The starting design was an 87-residue minibinder that lay against a bacterial glutaredoxin family protein, using its third and fourth helices and the neighboring loops.

Target sequence: MTMADEVFLYALSTCPWCRKAKQWFADNQVPFDYVDIDQLKGAEQDAAAEKAYELSGARRFPVAVINGEVVAGYNPSRYLELLKSGGW

Starting binder sequence: SSIKERMGDVTARKLEKDPKAIDIVVDAFKEHAPDLGISPILADIVADALKQHSPEDVGEMMMNFGKTAEPEEVRRFLDDLISRLQN

Predicted complex (target, then binder):
Amino acid sequence: MTMADEVFLYALSTCPWCRKAKQWFADNQVPFDYVDIDQLKGAEQDAAAEKAYELSGARRFPVAVINGEVVAGYNPSRYLELLKSGGW
Amino acid sequence: SSIKERMGDVTARKLEKDPKAIDIVVDAFKEHAPDLGISPILADIVADALKQHSPEDVGEMMMNFGKTAEPEEVRRFLDDLISRLQN
Repeated sequence: MTMADEVFLYALSTCPWCRKAKQWFADNQVPFDYVDIDQLKGAEQDAAAEKAYELSGARRFPVAVINGEVVAGYNPSRYLELLKSGGW
Repeated sequence: SSIKERMGDVTARKLEKDPKAIDIVVDAFKEHAPDLGISPILADIVADALKQHSPEDVGEMMMNFGKTAEPEEVRRFLDDLISRLQN
């Protein structure tokens, strides 16, 4: 692999699709970071929740930000389209 | 435990039979969200997301939220939700 992707997930620890997305990136050897918003406390939770809502507008979890582009919900086809491997 | 699993099952079965019961689920969740460690902002976002999930996934999410709170708060939420869904 010769490309570096930037992947961040706004997730909920309680959400089955969030778990599926994390597993999908791991299975495809795509490094990613995430936050489980429901595990945050106080102002940090509020800030993360507001950011996720601002990004997605669609109110679906997880919210993935891949190379600056937003994918709302579990959508491996969109993940593949936005990962730099598609520039091959 | 078994009560958390029962809540998930009751929720899923009710939603399969009556899709508008999702509003009952949402109302109960938002009322108890502070006790579950969920701020009003996140509660609104989760409430809207619940409407995009299948009855089985909604049931699983409700069961999982019950695992993240203090035992007494969980029991109050579960009892209230079940009561609303059965009326």

On binder helix 3, Leu42 nestled among target Leu12, Ile37, Asp38, Gln45 and Ala49, while binder Asp48 formed a salt bridge with target Arg59. Just before that helix, binder Gly37 and Ser39 hydrogen-bonded to target Gln45. Helix 4 covered target Thr14, Pro16 and Trp17. All structures and binding outcomes here were predicted by computer, not measured.

The first mutant changed binder histidine 53 to glutamate and glutamate 73 to lysine, and it ranked better. His53 had rested against target Trp17, whereas Glu53 hydrogen-bonded to it, as a carboxylate can with an indole NH. Binder Gln52 also gained a hydrogen bond to the backbone of target Arg59. Position 73 made no lasting contact, but neither edit was tested alone. Both entered the parent sequence, the best design so far.

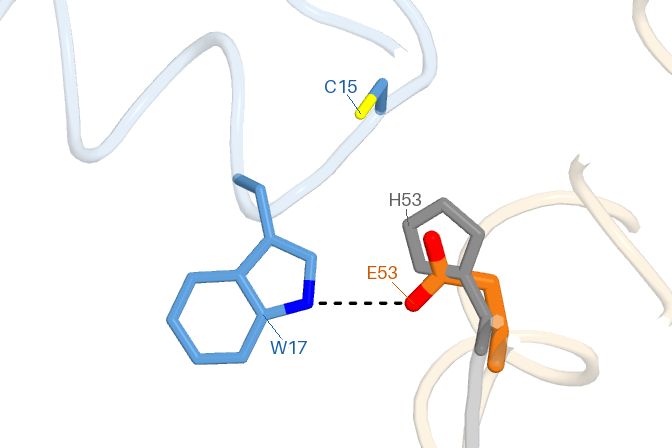
Histidine 53 to glutamate, with the old side chain gray, the new one orange, and target Cys15 and Trp17 blue. Throughout, dashed lines are the polar contacts of just the one model drawn; the discussion ignores those that don't recur across predictions.

Changing isoleucine 41 to asparagine and asparagine 64 to leucine gave a far poorer predicted binder. Asn41 only grazed target Asp46 and Glu50, where isoleucine had packed. Leu64 reached target Pro16 and Arg19 but could not keep the hydrogen bond to the backbone of target Thr14. Either loss may have mattered.

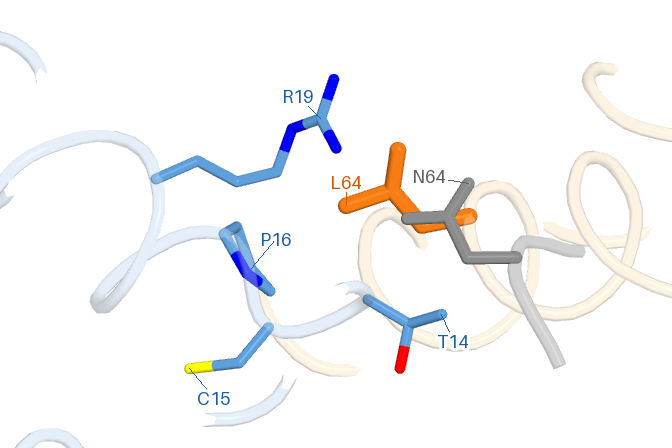
Asparagine 64 to leucine, beside target Thr14, Cys15, Pro16 and Arg19.

Valine 74 to glycine was favored by the calculation. Neither residue at this helix 5 position had a stable contact with the target, so the contacts did not explain the gain. Gly74 joined the parent sequence.

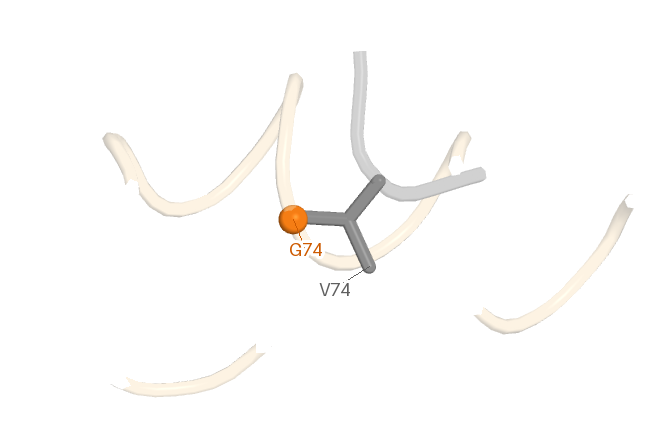
Valine 74 to glycine, with no target residue near enough to draw.

The edit of isoleucine 45 to leucine left the ranking about the same. Both isomers lay against target Ala49 and Phe61, and leucine exchanged target Arg59 for Tyr53, apparently an even trade. Ile45 stayed.

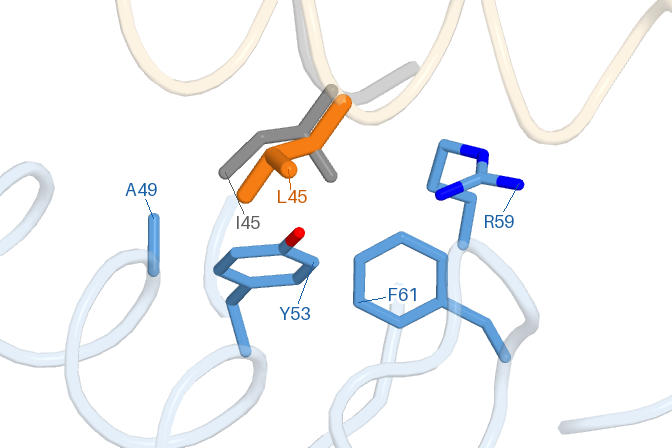
Isoleucine 45 to leucine, with target Ala49, Tyr53, Arg59 and Phe61.

A mutant combining isoleucine 41 to arginine with asparagine 64 to histidine ranked lower. Arg41 made a salt bridge with target Glu50, and His64 a hydrogen bond to target Arg19. However, the bond to the target Thr14 backbone disappeared, as did the bridge from binder Asp48 to target Arg59 and the contact of binder Leu42 with target Leu12. The new polar pairs seemingly did not repay those losses.

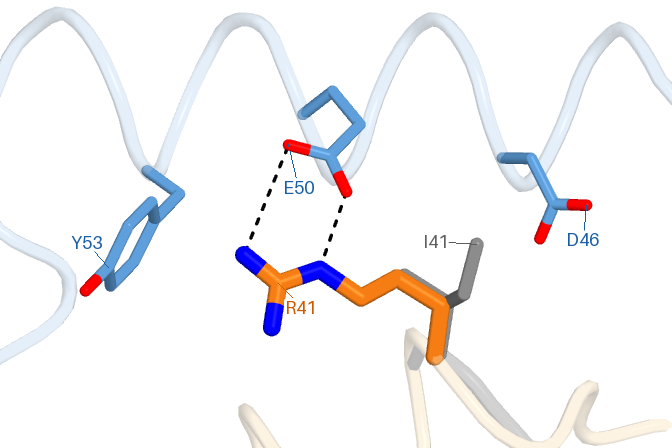
Isoleucine 41 to arginine, near target Asp46, Glu50 and Tyr53.

Isoleucine 41 to lysine was neither favored nor disfavored. Lysine still leaned on target Asp46 and formed a salt bridge with target Glu50. Surface ion pairs often gain little because both charges must shed water, which may have applied here. The edit was not kept.

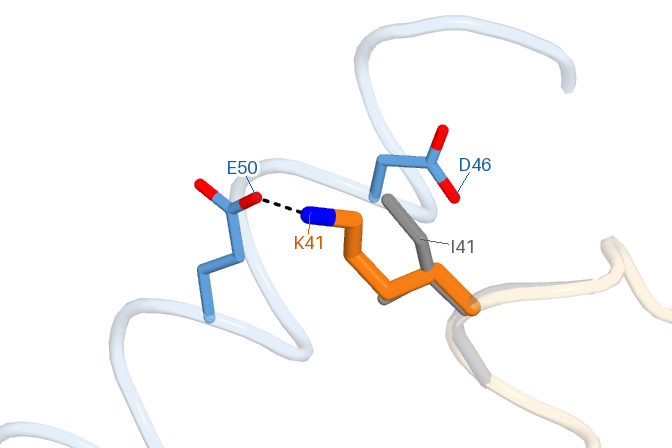
Isoleucine 41 to lysine, beside target Asp46 and Glu50.

Alanine 49 to isoleucine, together with threonine 68 to leucine, produced a better predicted binder. The small binder alanine had scarcely reached target Arg59 and Phe61, while isoleucine packed against both. Leu68 settled against target Thr14, Asp38 and Gln39, where threonine had made only glancing contact with the target. Added nonpolar bulk plausibly filled spare room, and both edits were carried forward.

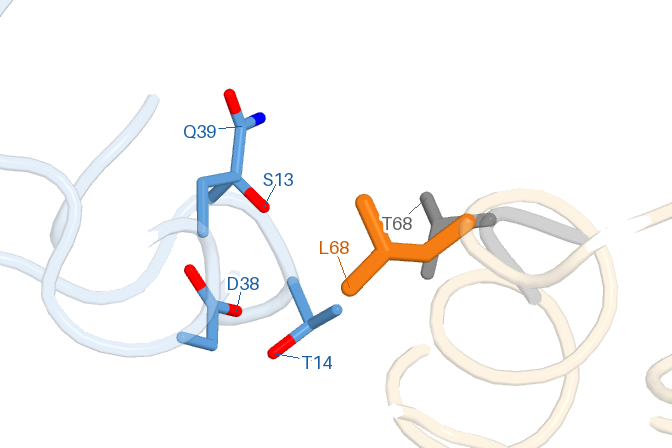
Threonine 68 to leucine, with target Ser13, Thr14, Asp38 and Gln39.

Reverting leucine 68 to threonine gave a mutant that ranked about level with the new parent sequence. Threonine merely brushed target Ser13, Thr14 and Gln39, so leucine's fuller packing seemed dispensable. This separated the previous pair of edits and pointed to binder Ile49 as the main source of their gain. The parent sequence retained Leu68.

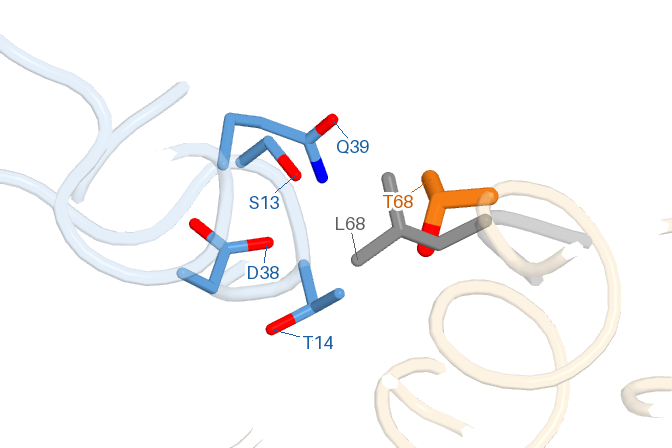
Leucine 68 to threonine, with target Ser13, Thr14, Asp38 and Gln39.

With leucine 42 to arginine and glutamate 60 to glutamine, the design ranked far worse. The binder could no longer be placed reliably on the target. Leu42 had sat against target Leu12 and Ile37, and Glu60 against target Pro16. Forcing a charge into the leucine's partly nonpolar site was a likely cause, though the edits were not separated.

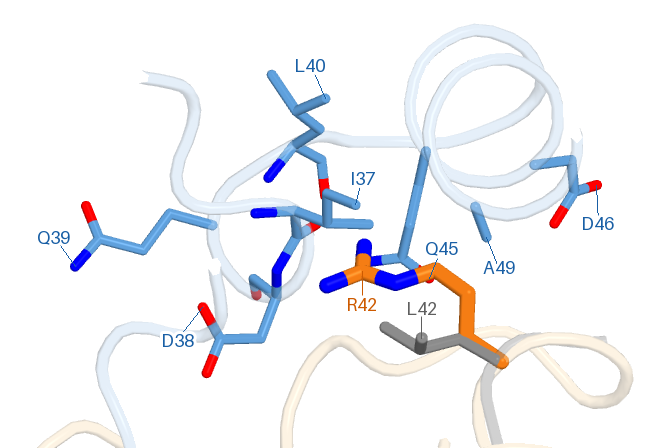
Leucine 42 to arginine, laid onto the earlier design's pose, with target Ile37, Asp38, Gln39, Leu40, Gln45, Asp46 and Ala49.

Isoleucine 45 to methionine, paired with leucine 78 to alanine, made little difference to the ranking. In this parent sequence, Ile45 packed only against target Arg59, and methionine added target Ala49 and Phe61. Binder position 78, on helix 5, had no persistent contact either way. Neither edit was adopted.

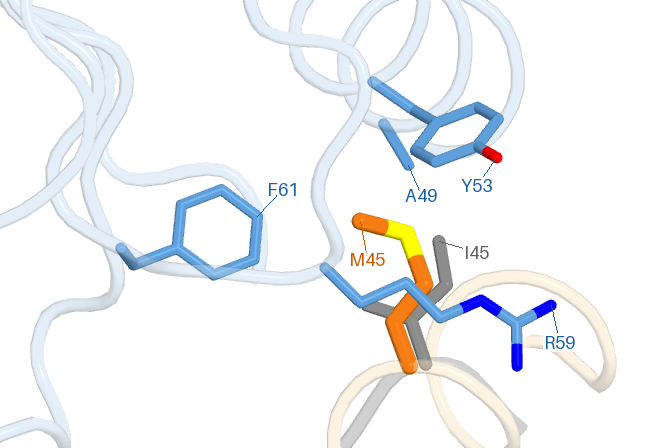
Isoleucine 45 to methionine, among target Ala49, Tyr53, Arg59 and Phe61.

The mutant carrying glycine 37 to glutamine and isoleucine 45 to tryptophan was a comparable predicted binder. Gln37 preserved the backbone hydrogen bond to target Gln45 and added a bond to target Lys41. Trp45 spread over target Ala49, Tyr53, Arg59 and Phe61. The broader contact brought no evident benefit, and the parent sequence stood.

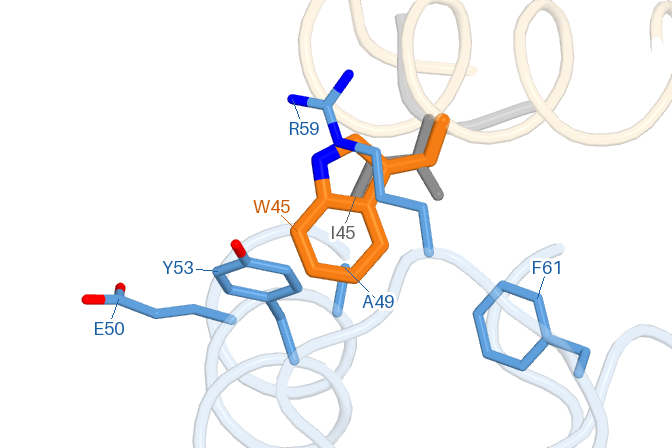
Isoleucine 45 to tryptophan, with target Ala49, Glu50, Tyr53, Arg59 and Phe61.

Changing isoleucine 49 to alanine and asparagine 64 to leucine was disfavored by the calculation. The alanine lost target Phe61 and hardly reached target Arg59. Leu64 still touched target Thr14 but lacked the hydrogen bond to its backbone. The drop fitted the inferred value of binder Ile49, although both edits could have contributed.

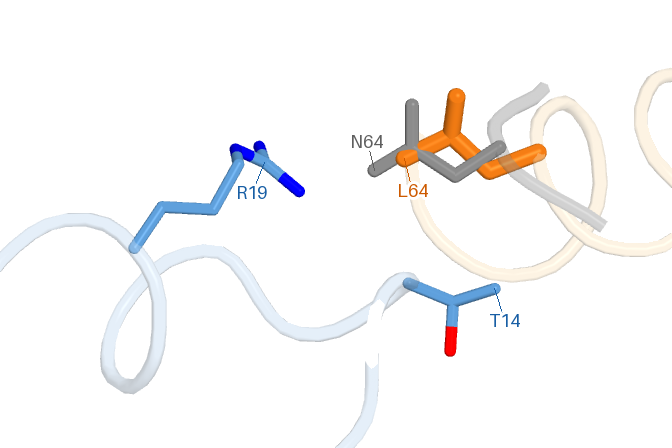
Asparagine 64 to leucine, beside target Thr14 and Arg19.

On its own, isoleucine 45 to tryptophan ranked about the same as the parent sequence and was not retained. The large ring again covered target Ala49, Tyr53, Arg59 and Phe61. This patch appeared to accept hydrophobic side chains of quite different sizes without preferring any.

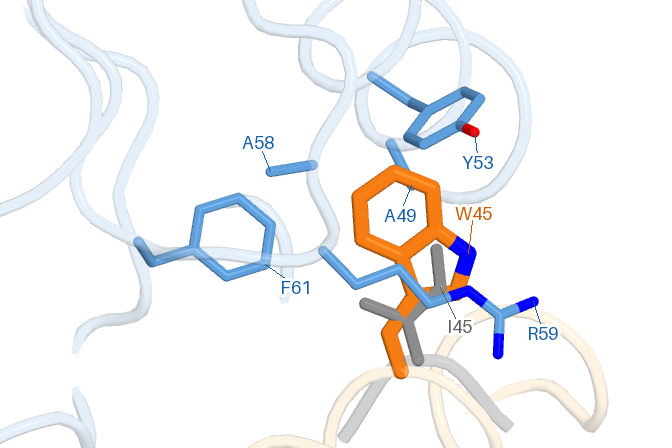
Isoleucine 45 to tryptophan, near target Ala49, Tyr53, Ala58, Arg59 and Phe61.

Phenylalanine 65 to tyrosine yielded a poorer predicted binder. Phenylalanine had rested on target Thr14. Tyrosine added hydrogen bonds to target Thr14 and Asp38, but binder Leu42 lost its contact with target Leu12. The hydroxyl may have disturbed nearby packing, or cost more to remove from water than its bonds returned.

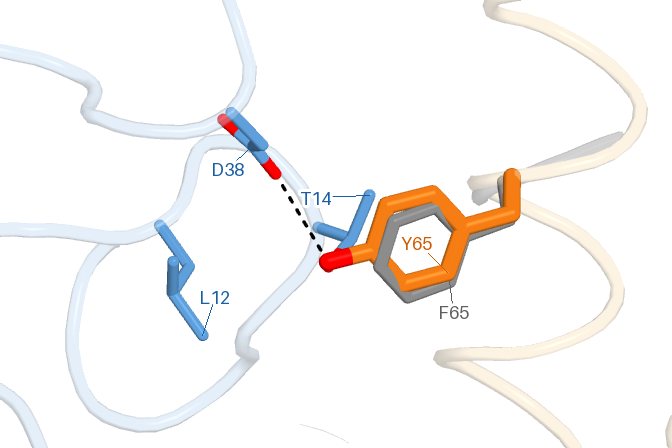
Phenylalanine 65 to tyrosine, with target Leu12, Thr14 and Asp38.

Leucine 42 to glutamate was strongly disfavored, and no dependable bound arrangement emerged. This single edit exposed how sensitive the position was. A carboxylate would probably be poorly accommodated beside nonpolar target Leu12 and Ile37, and repelled by target Asp38.

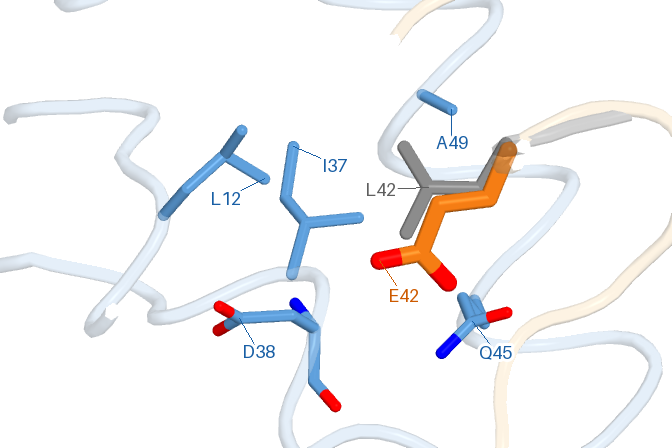
Leucine 42 to glutamate, laid onto the earlier design's pose, with target Leu12, Ile37, Asp38, Gln45 and Ala49.

After the edit of aspartate 57 to tryptophan, the ranking was essentially unchanged. A hydrogen bond to target Trp17 gave way to packing across target Cys15, Pro16 and Trp17, while binder Leu68 lost touch with target Asp38 and Gln39. Gains and losses may have balanced, and Asp57 remained.

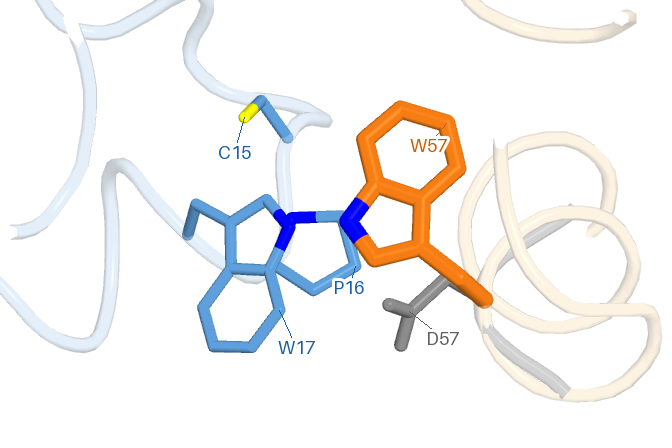
Aspartate 57 to tryptophan, beside target Cys15, Pro16 and Trp17.

A mutant with leucine 42 to serine and leucine 68 to glutamine ranked far lower. Ser42 hydrogen-bonded to target Gln45 and Asp46 but abandoned target Leu12 and Ile37. Gln68 traded packing for hydrogen bonds to target Ser13 and Asp38, and binder Asp48 lost its bridge to target Arg59. Since position 68 had tolerated threonine, the loss of Leu42 was the likelier cause.

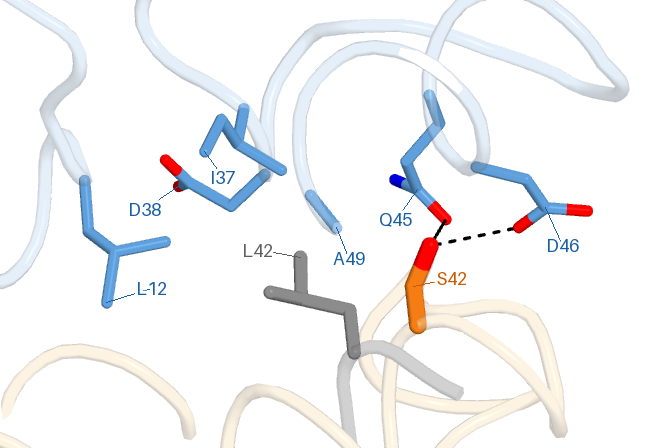
Leucine 42 to serine, among target Leu12, Ile37, Asp38, Gln45, Asp46 and Ala49.

The best design overall carried histidine 53 to glutamate, glutamate 73 to lysine, valine 74 to glycine, alanine 49 to isoleucine and threonine 68 to leucine. It ranked far better than the start, and its interface was predicted with confidence.

Final binder sequence: SSIKERMGDVTARKLEKDPKAIDIVVDAFKEHAPDLGISPILADIVADILKQESPEDVGEMMMNFGKLAEPEKGRRFLDDLISRLQN

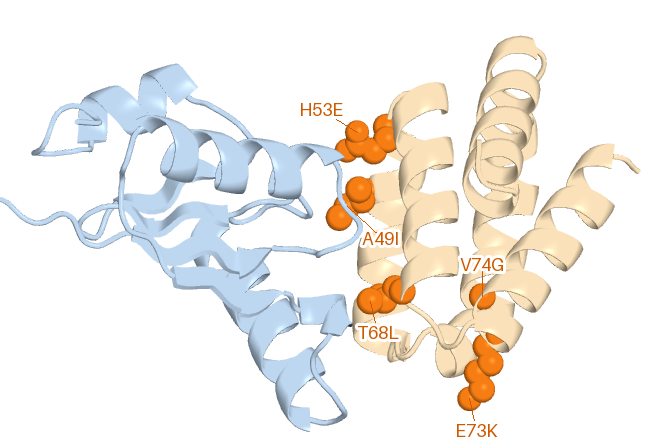
The final complex, with the target pale blue, the binder pale orange, and side chains that differ from the start as orange spheres.

Against this target, the predictions favored above all a leucine at binder position 42, seated against target Leu12 and Ile37. They also favored nonpolar bulk at binder position 49, where isoleucine reached target Arg59 and Phe61, and phenylalanine over tyrosine at position 65. The best design kept polar links from binder Gly37 and Ser39 to target Gln45, from binder Asp48 to target Arg59, and from binder Asn64 to the target Thr14 backbone. Every mutant replacing Asn64 ranked lower, though each carried a second edit. Binder Glu53 and Lys73 were favored as a pair, and Gly74 for reasons the contacts did not reveal.

There was latitude elsewhere on the binder: position 45 accepted several hydrophobic residues, 41 accepted lysine, 57 tryptophan and 68 threonine. The predictions argued against charged or small polar side chains at position 42, and against giving up established nonpolar packing for extra hydrogen bonds or salt bridges.